# Reshaping a minibinder for a DUF3757 domain-containing protein from Trinickia

Target sequence: MPNLNRYVRAVSLLCVIAVGHAEATTLTGIFSGQGRPCWGRLRLTSKTIEWTTPYSACKATAYDVVEQDLKSKAPIASYRLKQRNSACRFPYISVKFDPAYPDYWQLVGYASKKAFEQRKEDGPEQQDQRLECSARKLE

Starting minibinder: MLNLSAEEKIDIFLDELEELGIKIEGFDRPLGVDELASIVFNEENAKKIREKLSKLKVGESVEIELNGHIITFEKIA

This is the structural model for those sequences.
Amino acid sequence: MPNLNRYVRAVSLLCVIAVGHAEATTLTGIFSGQGRPCWGRLRLTSKTIEWTTPYSACKATAYDVVEQDLKSKAPIASYRLKQRNSACRFPYISVKFDPAYPDYWQLVGYASKKAFEQRKEDGPEQQDQRLECSARKLE
Amino acid sequence: MLNLSAEEKIDIFLDELEELGIKIEGFDRPLGVDELASIVFNEENAKKIREKLSKLKVGESVEIELNGHIITFEKIA
């Protein structure tokens, strides 16, 4: 069975060079996954999330924000997908940034609500129920 | 194993990409496991992919239209 992607790198969120800066109140972007099970893109808008990898195809859908802290040094947002298609393995998705690895963001797909609720636990049982991806933020 | 699963076909294809230093960068729209496996195991598609990927230099990307889907490949090594 394929293991979860172990890349821990994330793309730094760059400051705007223009005269003014806007604080993010909603996370958006296009994220390109590193590592074989993570290849592909996650597309996040203010209204929809879409995530395609070689092994899971999450069609664009509305989401509920179930966790968000975008103002800390380690921004995180977590989403519950509202209309999950059958080829989509992840009813819950997190997008987060670790400043220790500024080149990458981390994308996490949780196979169930229970897997998401156990997201701070890190045993082999929990790791088997999630996909963890390092990703470059393209936009 | 004469009857490969969709996932086994994808594994084989991704192994070949890794040997070439190539990753999949993105898909223009969602593409299910069975659909992707069918695309990459088709002889005409495989020939088209090989031809276009052979011309890539490190750092370059190419979009390839396959069965009405656009898949972006990037040469990373």

All structures and effects described here come from a structure prediction model, not from measurement, and real binding may differ.

## The first helix and the neighboring strand

The first design made two changes to the starting baseline, L14R and F27L, and was a much poorer predicted binder. The model could no longer place it reliably on the target. In the binder's first helix, L14 had rested against target R36, W39, P54 and Y55, while F27, in the first strand, had covered target G40, T52 and T53. Putting a positive charge near R36 or removing the aromatic ring could each have been costly.

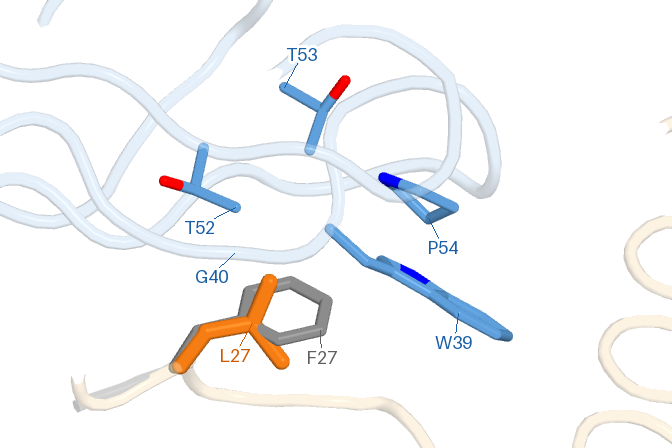
F27L overlaid on the baseline pose near target W39, G40, T52, T53 and P54, with the old side chain gray, the new one orange and target residues blue. Throughout, dashed lines are the polar contacts of just the one model drawn; the text follows the consensus of the predictions, so the two can differ.

With I10M, G26E and T72V together, predicted affinity was far lower, and no dependable complex emerged. Binder I10 had leaned on target Y55, G26 had only grazed target G40 and R41, and T72, in the third strand, had no lasting contact. These contacts did not reveal which change mattered.

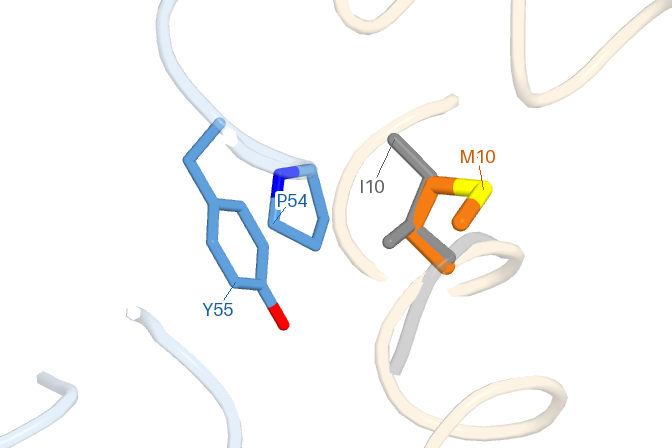
I10M overlaid on the baseline pose beside target P54 and Y55.

The pair E18I and I24V was predicted to impair binding severely, leaving the binder's position uncertain. Helix residue E18 and strand residue I24 had both touched target W39, and E18 had also formed a salt bridge with target R36. Isoleucine cannot make that bridge and valine has less reach, so both changes may have loosened this patch.

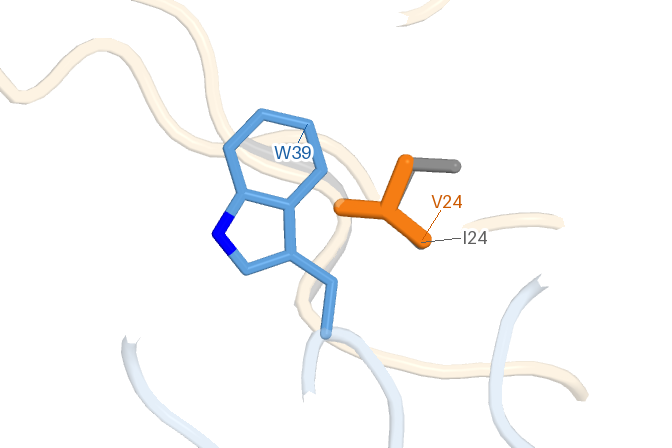
I24V overlaid on the baseline pose beside target W39.

Combining E7W, E18Y and P30N also gave a far poorer predicted binder, without a trustworthy pose. Binder E7 had only brushed target Y55, but replacing E18 again removed an acidic partner of target R36. In the binder's loop, P30 had lain against target E50 and K59, and asparagine lacks both its nonpolar ring and its backbone rigidity. The three effects could not be separated.

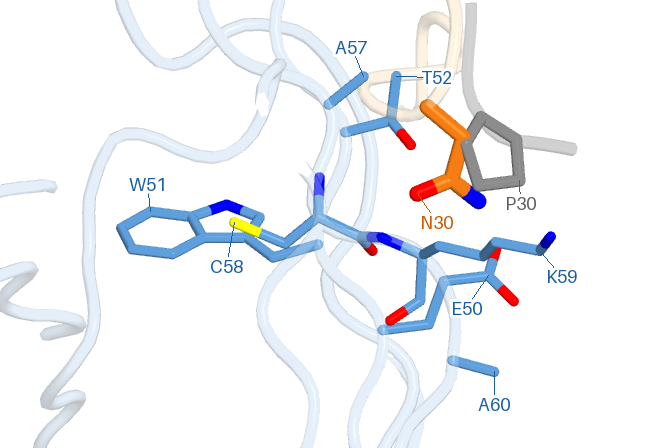
P30N overlaid on the baseline pose near target E50, T52, A57 and K59.

Predicted affinity was much lower with L17Y and F27Y, and the model did not settle on a complex. In the baseline, helix residue L17 had met target W39. Tyrosine is considerably bulkier than leucine, and at binder position 27 it adds a hydroxyl to a ring already lying against the target. Crowding at either site was a possible cause.

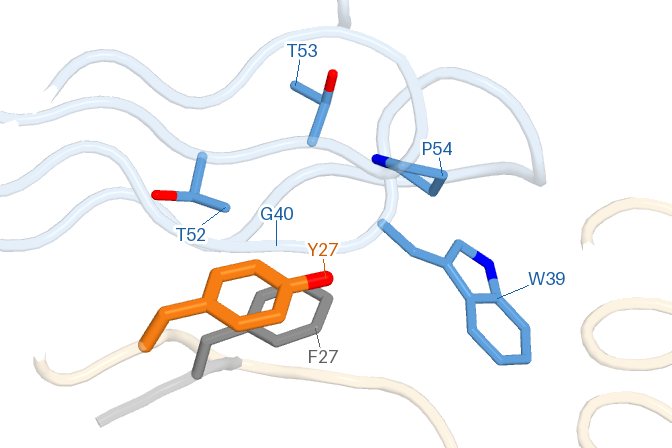
F27Y with target W39, G40, T52, T53 and P54.

The design carrying E7D, F27N and L31M was likewise predicted to impair binding greatly, and its placement was unreliable. Binder E7 had been marginal, as had loop residue L31 near target T52 and A57. That made F27N the likeliest cause, since a small polar amide cannot cover the surface that a phenyl ring does.

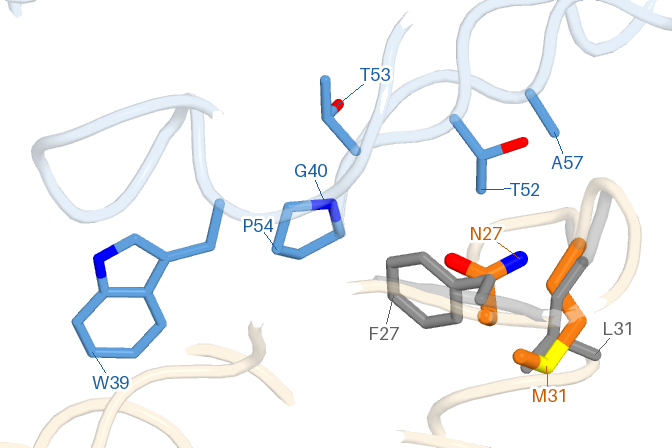
F27N and L31M overlaid on the baseline pose near target G40, T52, T53, P54 and A57.

I10M alone produced a much better predicted binder and became the baseline. Where isoleucine had touched only target Y55, methionine reached target P54 as well. Its longer, flexible, nonpolar side chain probably fitted those neighboring rings better. The gain came even though binder D11 lost its salt bridge to target R36 and binder E18 lost contact with target W39. The earlier setback involving I10M therefore seemed to stem from its companion changes or from the combination.

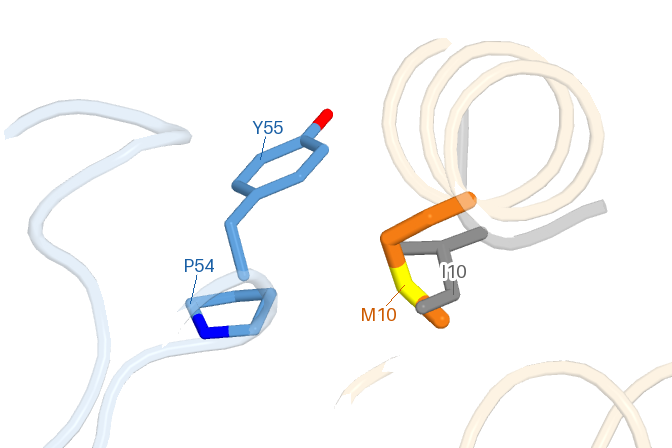
I10M beside target P54 and Y55.

## The loop and the surfaces around target R36 and W39

Adding D15S and G32E to this baseline was predicted to impair binding. At binder position 15, a salt bridge with target R36 became a hydrogen bond. In the loop, E32 rested on target A87, which glycine had scarcely reached. Binder K23 gained a hydrogen bond to target S32 and binder P30 met target A57, but M10 lost target P54. The new contacts apparently did not compensate for the lost charge pair and the poorer seating of methionine.

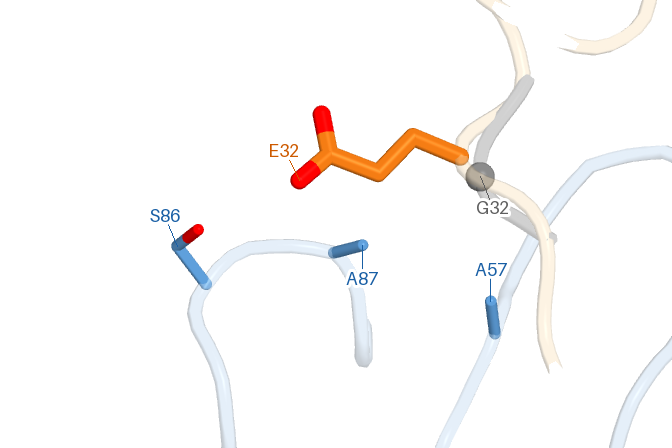
G32E near target A57, S86 and A87.

For L14W, P30A and V33S together, predicted affinity was far lower and no credible pose remained. Tryptophan may have been too large for the space binder L14 filled among target R36, W39, P54 and Y55. Alanine removed the ring of P30, and serine replaced the nonpolar contact that V33, in the binder's second helix, had made with target Y55.

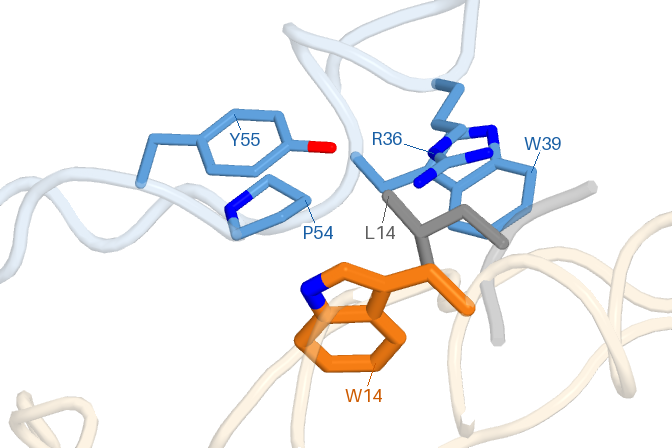
L14W with target R36, W39, P54 and Y55.

L17Y, K23F and E25L made a much poorer predicted binder that the model could not position with confidence. Binder L17 and K23 had both touched target W39, and K23 had hydrogen-bonded to the backbone of target G33. Binder E25 had formed a hydrogen bond with target S32 and a salt bridge with target R41. Phenylalanine and leucine side chains can make none of these polar links, which may explain the loss, although L17Y also remained a suspect.

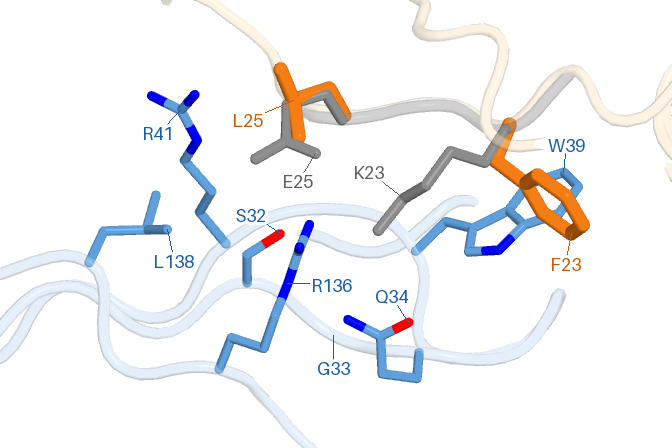
E25L and K23F overlaid on the baseline pose near target S32, G33, W39 and R41.

The set L20M, G26E and N42D was predicted to improve binding, and all three were carried into the baseline. Binder E26 lay along target R41 and formed a salt bridge with it, where glycine had offered almost nothing. Binder F27 also reached target P54, while the hydrogen bonds from binder K23 and E25 to target G33 and S32 dropped out. Positions 20 and 42 had no persistent target contact before or after. The new charge pair was thus the most plausible contributor, though no design isolated it.

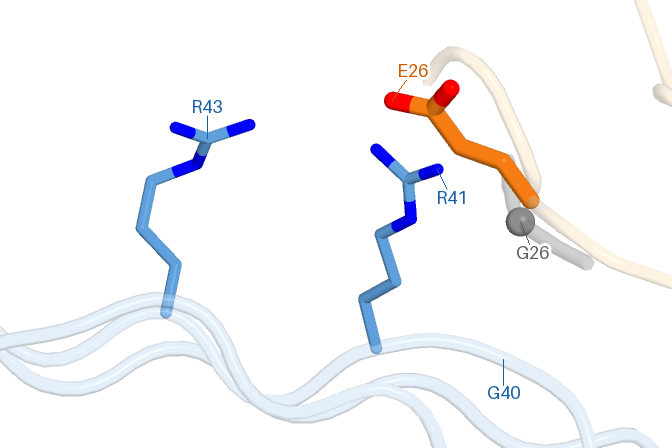
G26E beside target G40, R41 and R43.

## The nonpolar contacts near target P54 and Y55

Against the updated baseline, E18V, F27Y and L36F gave a far poorer predicted binder. Binder V18 lost the contact and salt bridge that glutamate had made with target R36. Y27 touched target W39 instead of G40, T52, T53 and P54, and in the second helix F36 lost the contact leucine had made with target P54. So much rearrangement suggested that the binder had shifted as a whole.

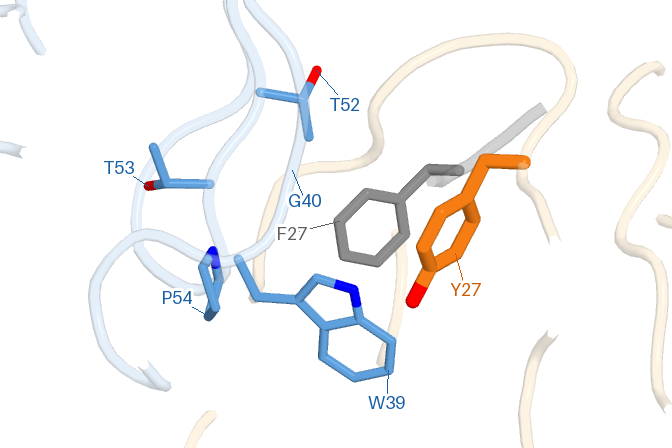
F27Y with target W39, G40, T52, T53 and P54.

P30R by itself was predicted to impair binding sharply, and the pose became unreliable. The binder's proline had sat against target K59. Arginine would bring a positive charge next to that lysine and also free the loop's backbone. Because the earlier designs with asparagine or alanine here had also fared badly, the proline ring itself may have mattered.

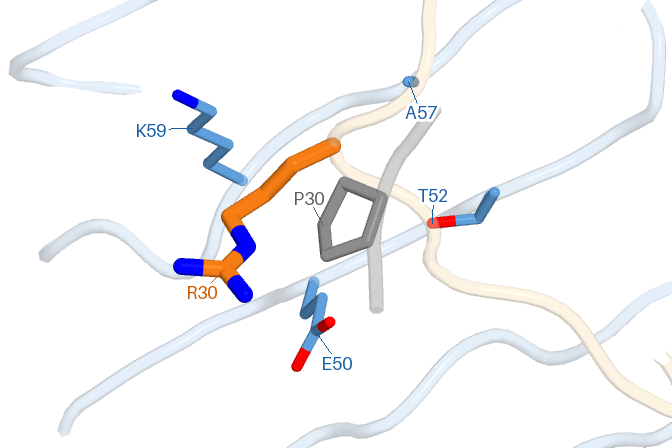
P30R overlaid on the baseline pose near target E50, T52, A57 and K59.

With L14V, predicted affinity was essentially unchanged, and the baseline kept leucine. The binder's valine still met target R36, W39 and P54 but fell short of Y55. This position evidently tolerated a smaller nonpolar side chain, perhaps because binder M10 and V33 also covered Y55.

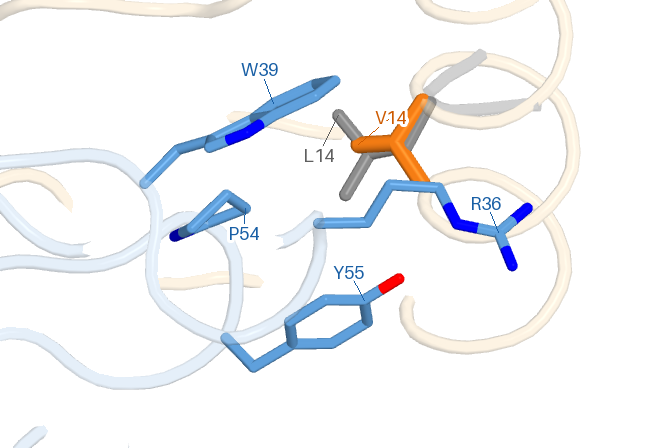
L14V with target R36, W39, P54 and Y55.

The single change V33S yielded a much poorer predicted binder, with no well-defined complex. Binder V33 had pressed against target Y55, and a small polar serine probably left that ring poorly covered. This change might also have sufficed to undermine the earlier design that combined it with L14W and P30A.

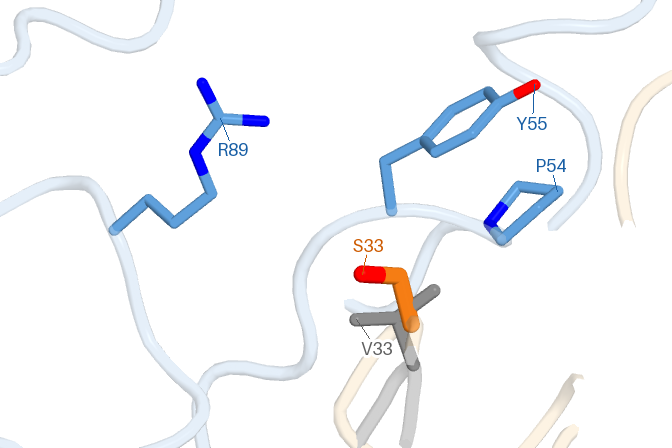
V33S near target P54, Y55 and R89.

## The edges of the interface

Predicted affinity was higher with E16P and L31I, and both entered the baseline. Binder position 16 made no stable target contact with either side chain, and I31 only skimmed target T52 and A57, much as leucine had. Elsewhere, binder E7 met target R89, and binder E18 regained target W39 as L17 lost it. Proline may have slightly reshaped the first helix, but the contacts at the changed positions did not explain the gain.

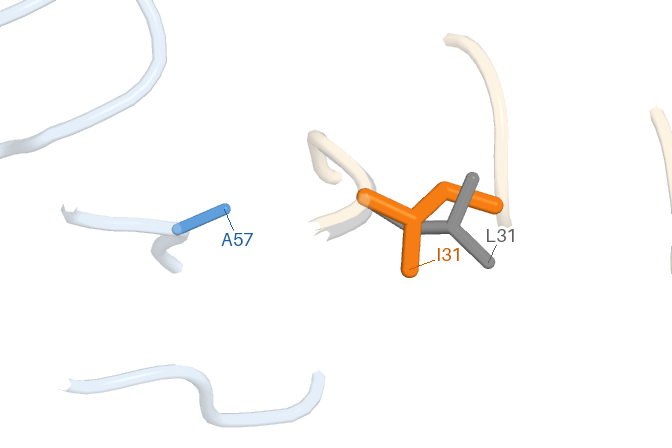
L31I beside target A57.

K23V made a poorer predicted binder and was not kept. The binder's valine still touched target W39, but the hydrogen bond to the backbone of target G33, which K23 had recovered in this baseline, disappeared. Lysine probably suited the site because its carbon chain could lie against the tryptophan while its amine reached the backbone.

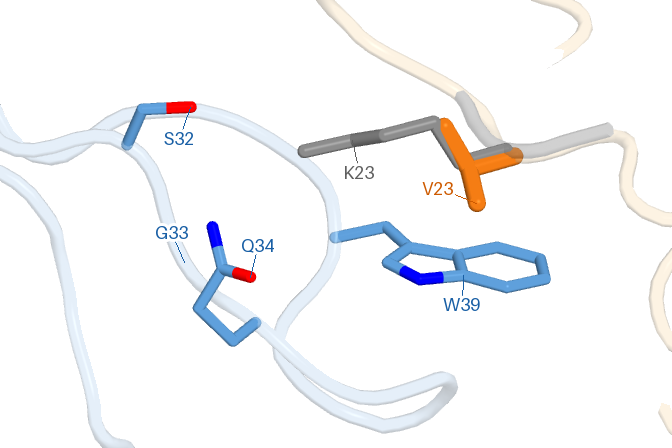
K23V near target S32, G33, Q34 and W39.

## What the predictions favor

The best design carried I10M, E16P, L20M, G26E, L31I and N42D. It was a far better predicted binder than the start, with a confidently modelled interface.

Final minibinder: MLNLSAEEKMDIFLDPLEEMGIKIEEFDRPIGVDELASIVFDEENAKKIREKLSKLKVGESVEIELNGHIITFEKIA

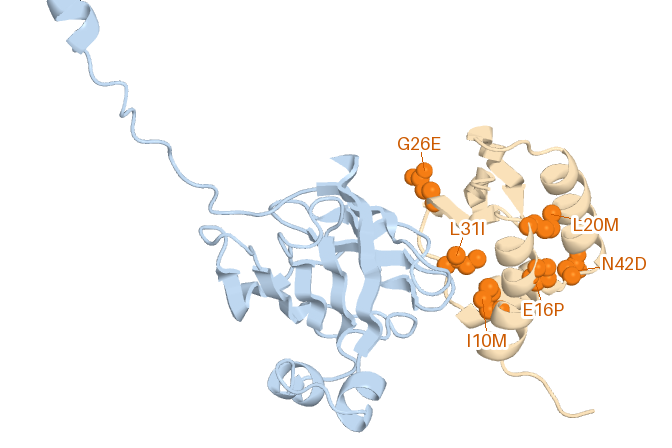
The whole final complex, with the target pale blue, the binder pale orange and the side chains that differ from the start as orange spheres.

The predictions favor nonpolar cover for target W39, P54 and Y55. On the binder, this means methionine at 10, leucine or valine at 14, valine at 33, and the retained I24 and L36. Phenylalanine at 27 covers target G40, T52, T53 and P54. Every design that replaced it did much worse, although each carried other changes too.

Around this core, the predictions favor acidic side chains facing the target's arginines: binder D15 and E18 for R36, E25 for R41, E26 for R41 and R43, and E7 for R89. They also favor lysine at binder position 23, reaching the backbone of target G33, and proline at 30, beside target E50 and K59.

The clearest changes to avoid are serine at binder position 33, arginine at 30 and valine at 23, each predicted to impair binding on its own. With less certainty, the predictions also argue against removing the acids at 15, 18 and 25, or introducing bulky aromatic side chains at 14, 17 and 36.